User: This nanobody is designed against a DUF2846 domain-containing protein from Saccharospirillum. How does it sit?

Target: MSALKSLSLMAAVSVLFLTGCSISPTVSPYEGEQEGLVVFGTDIVVKGDAELEYNYIFSVENVATGEVDRMRMVVREGETYAVLGRLPNGEYRFVKREDIRRDARGIRLEEIDGHFTVAAGEVTLPKMIRVEKGLYTRVVEITELTNADGRVLFDLQLANQSSLQGWRYHPRAN

Starting nanobody: QVQLVESGGGLVQAGGSLRLSCAASGSISNAKAMGWYRQAPGKQRELVAAIILQDKILYADSVKGRFTLSRDNAKNTVYLQMNSLKPEDTAVYYCNVVYDEEYWGQGTQVTVSS

Folding the sequences together gives this model.
Amino acid sequence: MSALKSLSLMAAVSVLFLTGCSISPTVSPYEGEQEGLVVFGTDIVVKGDAELEYNYIFSVENVATGEVDRMRMVVREGETYAVLGRLPNGEYRFVKREDIRRDARGIRLEEIDGHFTVAAGEVTLPKMIRVEKGLYTRVVEITELTNADGRVLFDLQLANQSSLQGWRYHPRAN
Amino acid sequence: QVQLVESGGGLVQAGGSLRLSCAASGSISNAKAMGWYRQAPGKQRELVAAIILQDKILYADSVKGRFTLSRDNAKNTVYLQMNSLKPEDTAVYYCNVVYDEEYWGQGTQVTVSS
């Protein structure tokens, strides 16, 4: 039980850090880890009452191992990108999307497809997510980002972020 | 091959305006991305403004609210309206259009005097 008490003290310190400096646990400068970062472009179009944030869970599969990770992404009005998370080097495919809605009686399952490569120290931008919010509707559209679009988004929106120091754009064929 | 020709640069006083044009020798309606870069002497070329996903326009923070990117698909031309110019906007401005391959113009000089 003494190890659990020590872990409780470490957990309390971590909570204090989160309350004092709100930094996403998956967004930090690159320090040589064997992981890449996956980011979506975002575009929130509001024609009615706004929601401040939208929650999605993406399941991604490592093609070589078959291992599936469920990764939470928060999309916020006024931002142009959202971080999906870090993954080990490899080839991945999207398996499914779960839309978490405050006014829904459950989580909505949605289809998603596509493959992407993750490389250590690099940011992969596979998708753009557009949310159109009307008075009575919410329409979600996810599209592929080309290399050209991903490069632009990285250079204009991500490259200047201090929390992304050391990360480089992951290039691919146009 | 696509040729890109920039025009509209010049000397202007701080607070003034210029409109840059980039005429393409081929259709821009099928381009994957298009926009403007700039390079000041001794500095790396930096992205200023771009159109992605056919209609999403993004700007560098340093020009947001002052510069407006637009296009005319019928004329195969990309424009950059630059207002409230500052001496730090002094640079060579390059047009960039991406299809399967990336094309660049030769650049047009913009000089903003204080």
């Amino acid at each position: 039980m003494s190890a659990l008490k020590s872990l409780s003290l470490m957990a309390a310190v971590s909570v204090l850090f989160l309350t004092g400096c709100s930094i996403s646990p998956t967004v930090s400068p690159y320090e040589g880890e064997q992981e890449g970062l996956v980011v979506f472009g975002t575009d929130i179009v509001v024609k009615g009452d706004a929601e401040l944030e939208y929650n999605y869970i993406f399941s991604v599969e490592n093609v070589a191992t078959g291992e599936v990770d469920r990764m939470r992404m928060v999309v916020r009005e006024g931002e142009t990108y959202a971080v999906l998370g870090r993954l080990p080097n490899g080839e991945y495919r999207f398996v499914k999307r779960e839309d978490i809605r405050r006014d829904a009686r459950g989580i909505r399952l949605e289809e998603i497809d596509g493959h992407f490569t993750v490389a250590a120290g690099e940011v992969t931008l596979p998708k753009m997510i557009r949310v159109e919010k009307g008075l009575y509707t919410r329409v979600v559209e996810i599209t592929e980002l080309t290399n050209a679009d991903g490069r632009v988004l990285f250079d204009l929106q991500l490259a200047n972020q201090s929390s992304l120091q050391g990360w480089r754009y992951h290039p691919r064929a146009n | 091959q696509v040729q890109l020709v920039e025009s509209g640069g010049g000397l202007v006083q701080a607070g003034g305006s210029l409109r840059l044009s980039c005429a393409a020798s081929g259709s821009i309606s099928n381009a994957k991305a298009m926009g403007w870069y700039r390079q000041a002497p001794g500095k790396q070329r930096e992205l200023v403004a771009a159109i992605i996903l056919q209609d999403k326009i993004l700007y560098a923070d340093s020009v947001k609210g002052r510069f407006t990117l637009s296009r005319d698909n019928a004329k195969n031309t990309v424009y950059l309206q630059m207002n409230s110019l500052k001496p730090e906007d002094t640079a060579v401005y390059y047009c960039n259009v991406v299809y399967d391959e990336e094309y660049w113009g030769q650049g047009t000089q913009v000089t903003v005097s204080s």

Reply: Mostly against a target helix. With each chain numbered sequentially, the binder's L47, A50, I52, L58 and V98 cover the helix's A148, D149, V152, L153 and L156. Binder L53 and K56 reach target M128 on a nearby strand. All structures and binding changes here are predictions, not measurements. The best design so far serves as the reference.

User: Binder K32 grazes target D149 and N174, and I52 rests on target D149 and V152. Does K32Y with I52K weaken or strengthen binding?

Reply: It weakens predicted binding sharply, and the variant has no reliable pose. A charge beside the target's nonpolar V152 may be costly, though either mutation could be responsible.

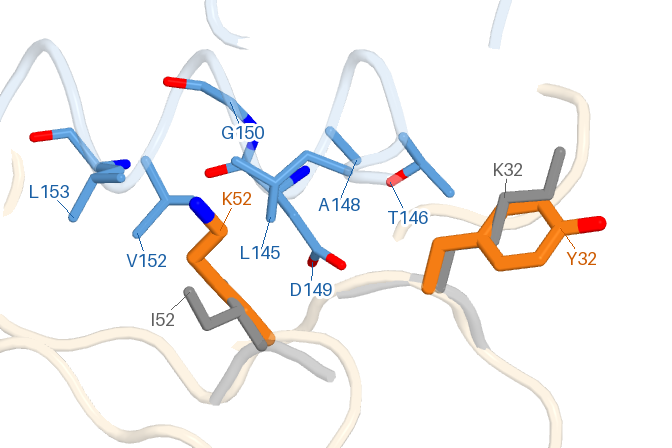
K32Y and I52K overlaid on the reference pose near target D149 and V152, with old side chains gray, new ones orange and target residues blue. Only one of the repeated predictions is pictured each time, with dashes for its possible hydrogen bonds; the text follows the consensus of the predictions, so the two can differ.

User: Binder L58 lies against target L153. Would L58F with I52L, at the D149 and V152 contact, bind better or worse than the reference?

Reply: Far worse, by prediction, with no dependable placement. Both mutations stay hydrophobic, so shape may matter: leucine branches differently from isoleucine, and phenylalanine is bulkier than leucine.

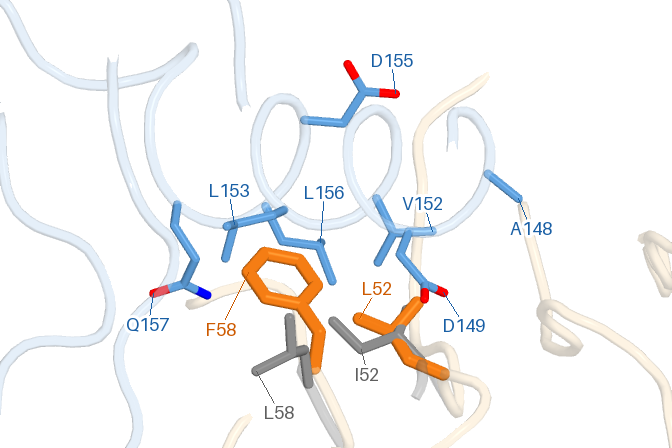
L58F and I52L overlaid on the reference pose near target V152, L153 and L156.

User: Binder L53 meets target M128, L145 and D149, D55 brushes target R130, and K56 touches target M128 and forms a salt bridge with D43. Would L53R, D55R and K56L disrupt binding?

Reply: No, they enhance predicted binding, and this variant becomes the reference. R53 keeps M128 and hydrogen-bonds to target T143 and the E144 backbone. R55 takes over the D43 salt bridge, despite lying against the like-charged R130, while L56 stays on M128. Binder L58 gains target L156, and A50 eases off V152. The new polar bonds may explain the gain, but no mutation can take sole credit.

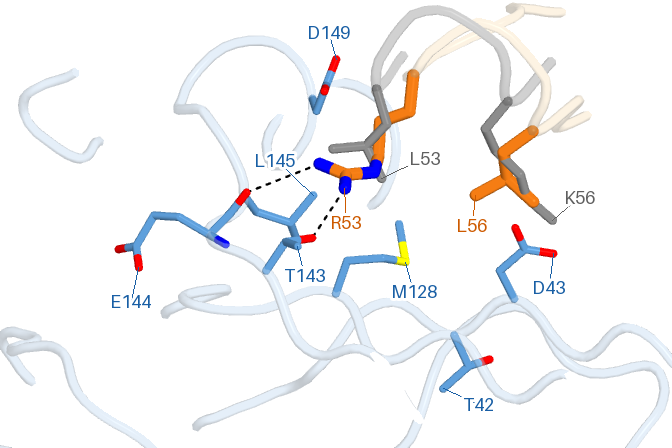
L53R and K56L near target D43, M128, T143 and E144.

User: Binder Y99 and E101, in CDR3, have no lasting target contact. Does Y99L with E101D help or hurt?

Reply: Neither. Predicted binding is about the same, so the reference stays. The new residues also remain off the target, which probably explains it.

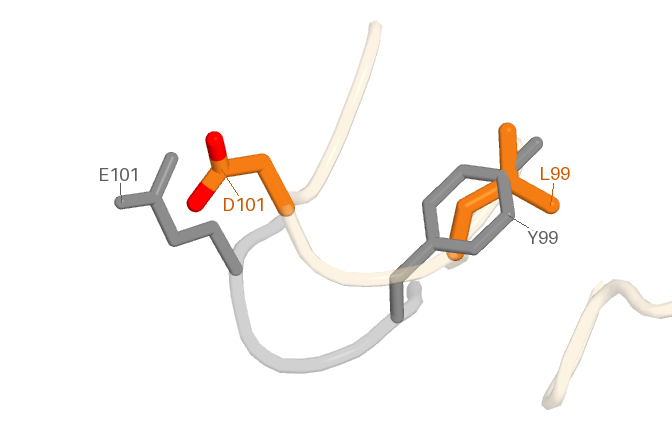
Y99L and E101D, with no target residue close enough to draw.

User: Binder A50 now skims target V152 and L156, and L56 leans on target M128. Does A50I with L56T weaken or strengthen binding?

Reply: It weakens it greatly in the prediction, leaving the pose uncertain. Isoleucine may crowd the helix, or threonine may cover the methionine poorly.

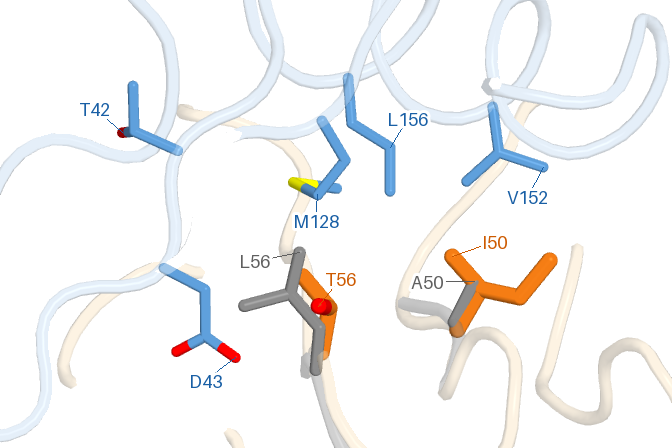
L56T and A50I overlaid on the reference pose near target M128, V152 and L156.

User: Binder I52 sits on target D149 and V152, while L58 spans target T80, L153, L156 and Q157. Would I52N with L58T bind better or worse?

Reply: Much worse than the reference, as modelled, and no trustworthy complex emerges. Both mutations put polar groups against a largely hydrophobic helix face, probably weakening its packing.

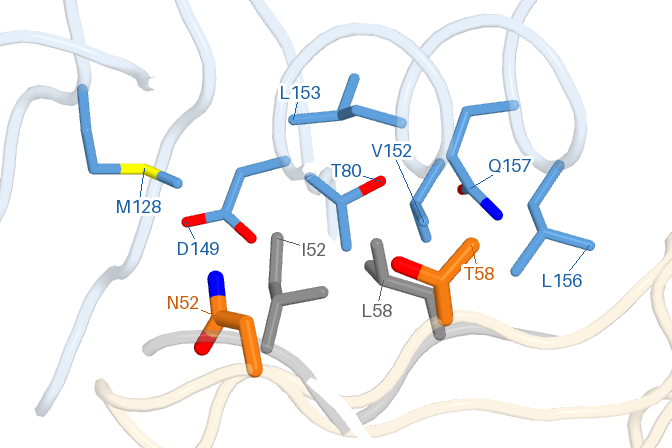
L58T and I52N overlaid on the reference pose near target V152, L153 and L156.

User: Binder R53 contacts target M128, T143 and E144, and R55 pairs with target D43 beside R130. Would R53Y with R55M disrupt binding?

Reply: Yes, predicted binding is severely disrupted, with no clear pose. Methionine cannot form the D43 salt bridge, and tyrosine is unlikely to reproduce arginine's hydrogen bonds. Either loss could matter.

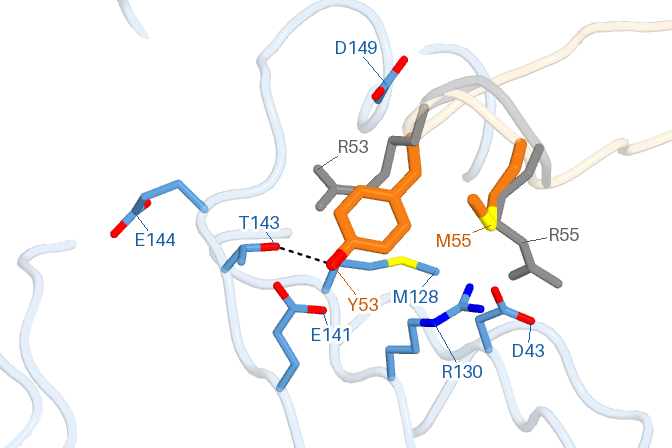
R53Y and R55M near target D43, R130, T143 and E144.

User: What about I52N, against target D149 and V152, with L56F, against target M128? Does that help or hurt?

Reply: It hurts predicted binding badly, and the placement is unreliable. I52N has now accompanied a large drop with different partners, which casts suspicion on it without clearing L56F.

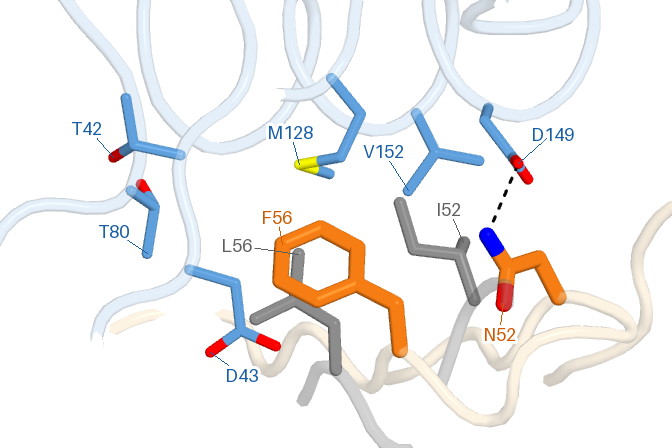
I52N and L56F near target M128, D149 and V152.

User: Binder S29 and A33, in CDR1, make no consistent target contact. Does S29F with A33V weaken or strengthen binding?

Reply: It strengthens predicted binding greatly, giving a new reference. V33 reaches target A148 and V152, while F29 stays off the target. Binder A50 regains V152 and R53 adds a salt bridge to target D149, though binder Y59 loses a backbone hydrogen bond to target Q157. Valine plausibly fills a gap beside the helix, but an indirect effect of F29 remains possible.

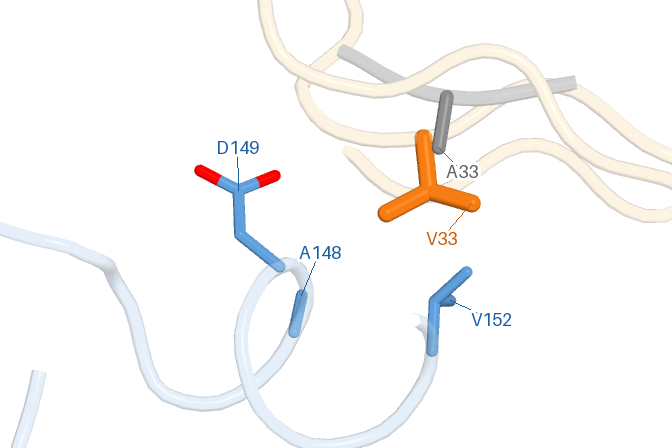
A33V near target A148, D149 and V152.

User: Binder R53 now bonds to target T143, E144 and D149, L58 covers target T80, L153, L156 and Q157, and Y59 grazes those last two. Would R53D, L58F and Y59Q bind better or worse?

Reply: Far worse than the reference in the prediction, with no settled pose. Aspartate would face the like-charged D149, and L58F appears in another large drop. Y59Q's share is unknown.

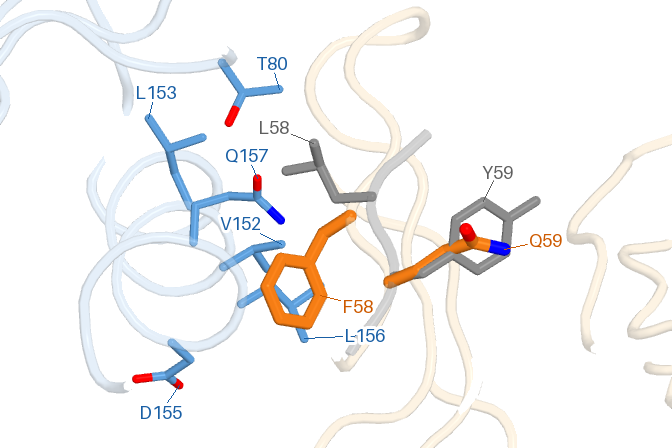
L58F and Y59Q overlaid on the reference pose near target L153, L156 and Q157.

User: Take the same R53 and L58 contacts. Would R53T with L58R disrupt binding?

Reply: Yes, heavily, as computed. T53 makes only a backbone hydrogen bond to target D149, and R58 keeps only target T80. Threonine seems too short to reach T143 and E144, and arginine poorly suited to the target's L153 and L156.

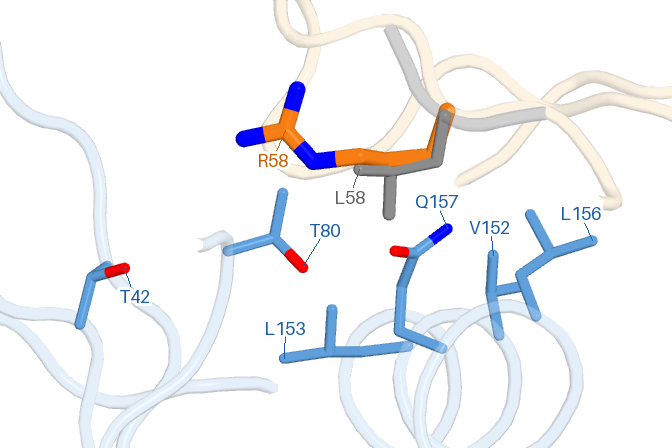
L58R near target T80, L153 and L156.

User: Binder A50 touches target V152, and Y59 lightly meets target L156 and Q157. Does A50D with Y59I help or hurt?

Reply: It hurts, with a large predicted loss and no credible pose. Burying a carboxylate against valine is a likely cost, although Y59I may contribute.

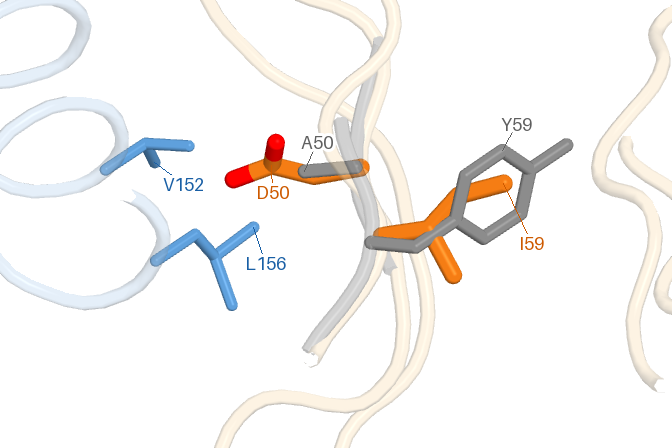
A50D and Y59I overlaid on the reference pose near target V152 and L156.

User: With binder I52 on target D149 and V152, and Y59 at the edge of L156 and Q157, does I52V with Y59H weaken or strengthen binding?

Reply: It weakens predicted binding, though less than the other variants at 52. V52 and H59 keep the same partners, so the contacts don't explain the drop. Valine shares isoleucine's branching but is a carbon shorter, and may fill the space less well.

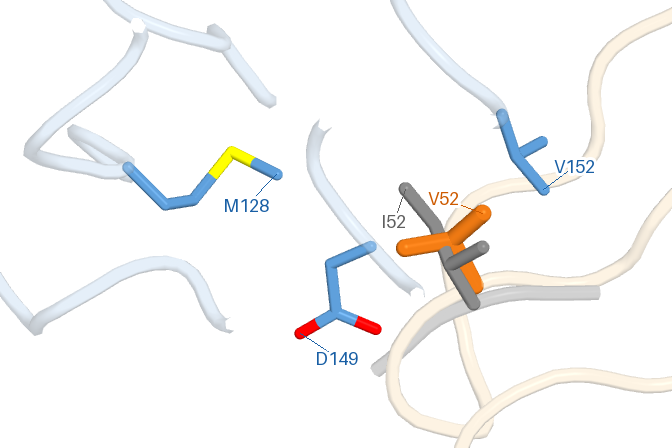
I52V near target M128, D149 and V152.

User: Besides I52's helix contact, binder R55 pairs with target D43, and L56 here only brushes target T42, D43 and M128. Would I52R, R55I and L56S bind better or worse?

Reply: Much worse than the reference, by prediction, and the pose is unresolved. The variant puts a long, charged side chain near target V152 and gives up the salt bridge at 55, so there are several possible causes.

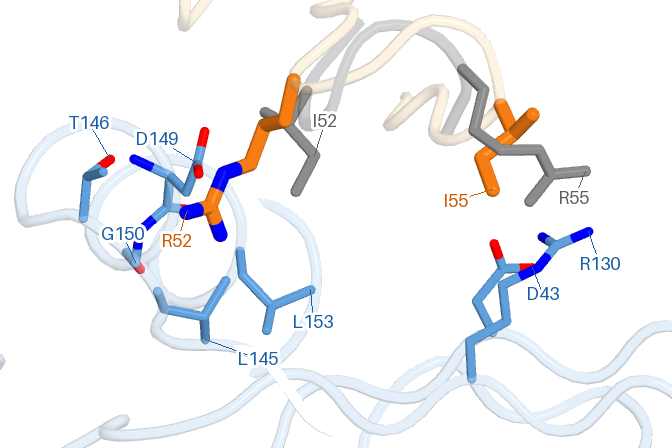
I52R and R55I overlaid on the reference pose near target D43, R130 and D149.

User: Binder A50 meets target V152, R53 bonds to T143, E144 and D149, and L58 lies over L153 and L156. Would A50L, R53K and L58F disrupt binding?

Reply: Yes, predicted binding falls steeply, without a convincing pose. Lysine preserves the charge, whereas the other mutations add bulk against the helix, so crowding is a reasonable guess.

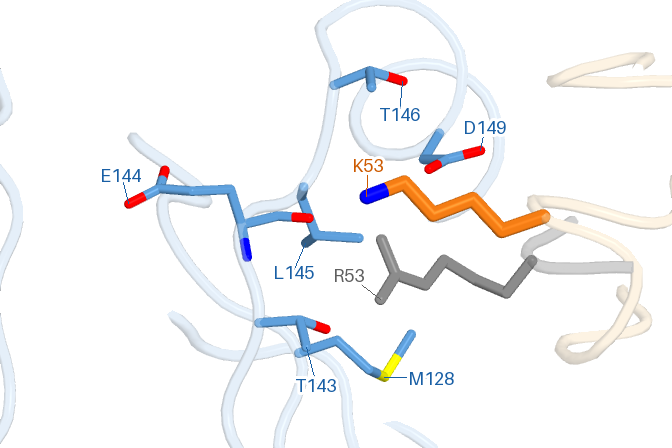
R53K overlaid on the reference pose near target T143, E144 and D149.

User: Now pair R53K, at that same site, with Y99L, where the tyrosine has no steady contact. Does that help or hurt?

Reply: It helps in the prediction, and this variant becomes the reference. K53 keeps target M128, the hydrogen bonds to T143 and E144, and the D149 salt bridge. L99 stays off the target, while binder V33 gains D149 and V98 gains A148. Lysine may let the binder settle closer, but Y99L could also shift its neighbor V98. The result points to A50L or L58F as the trouble in the previous variant.

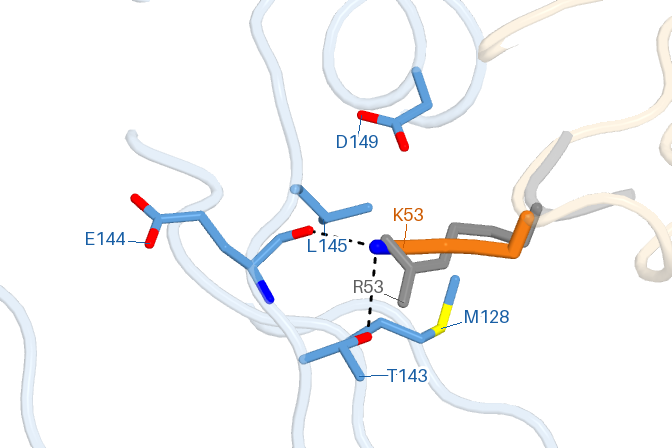
R53K near target M128, T143, E144 and D149.

User: Binder K53 holds those bonds, R55 pairs with target D43, and L56 rests on target M128. Do K53S, R55K and L56A weaken or strengthen binding?

Reply: They weaken predicted binding, so the reference stands. S53 only hydrogen-bonds to target D149. K55 lacks the D43 salt bridge yet remains beside R130, and A56 touches D43 instead of M128. Binder Y59 regains its backbone bond to target Q157, while A50 loses V152. The shorter side chains probably cannot reach their former partners.

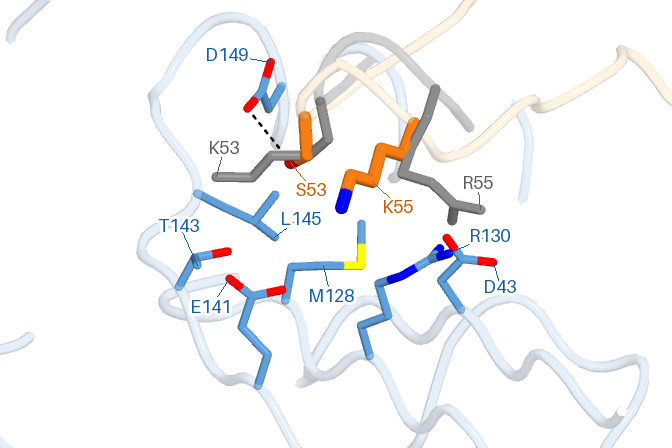
K53S and R55K near target D43, R130, T143 and D149.

User: Which design is best overall?

Reply: The one carrying S29F, A33V, L53K, D55R, K56L and Y99L. It is predicted to bind far better than the start, with a confidently modelled interface.

Final nanobody: QVQLVESGGGLVQAGGSLRLSCAASGSIFNAKVMGWYRQAPGKQRELVAAIIKQRLILYADSVKGRFTLSRDNAKNTVYLQMNSLKPEDTAVYYCNVVLDEEYWGQGTQVTVSS

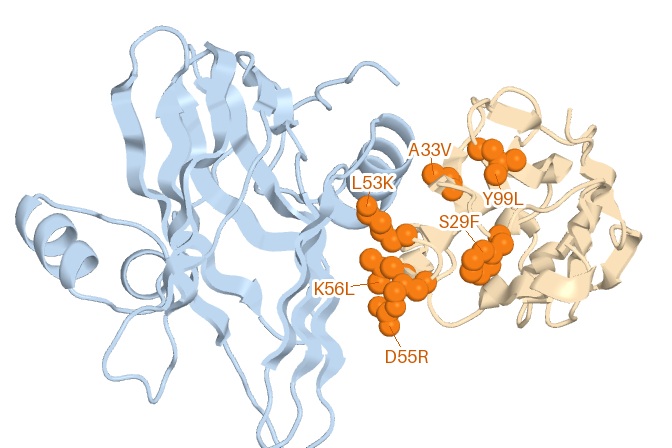
The whole final complex, with the target pale blue, the binder pale orange and side chains that differ from the start as orange spheres.

User: What does this target want from a binder?

Reply: The predictions favor closely fitted aliphatic side chains over the target helix: binder V33 and V98 at A148, V33, A50 and I52 around V152, and L47 and L58 along the L153 and L156 end. Beside the helix, they favor a long, positive residue at binder 53 that reaches target T143, E144 and D149, with lysine in the best design. Arginine at 55 pairs with target D43, and leucine at 56 covers target M128.

They disfavor added bulk or charge at binder 50, replacement of I52 or L58 even by hydrophobic residues, and short, acidic or aromatic residues at 53. Because every variant combines mutations, these preferences are inferred from patterns, and none is isolated.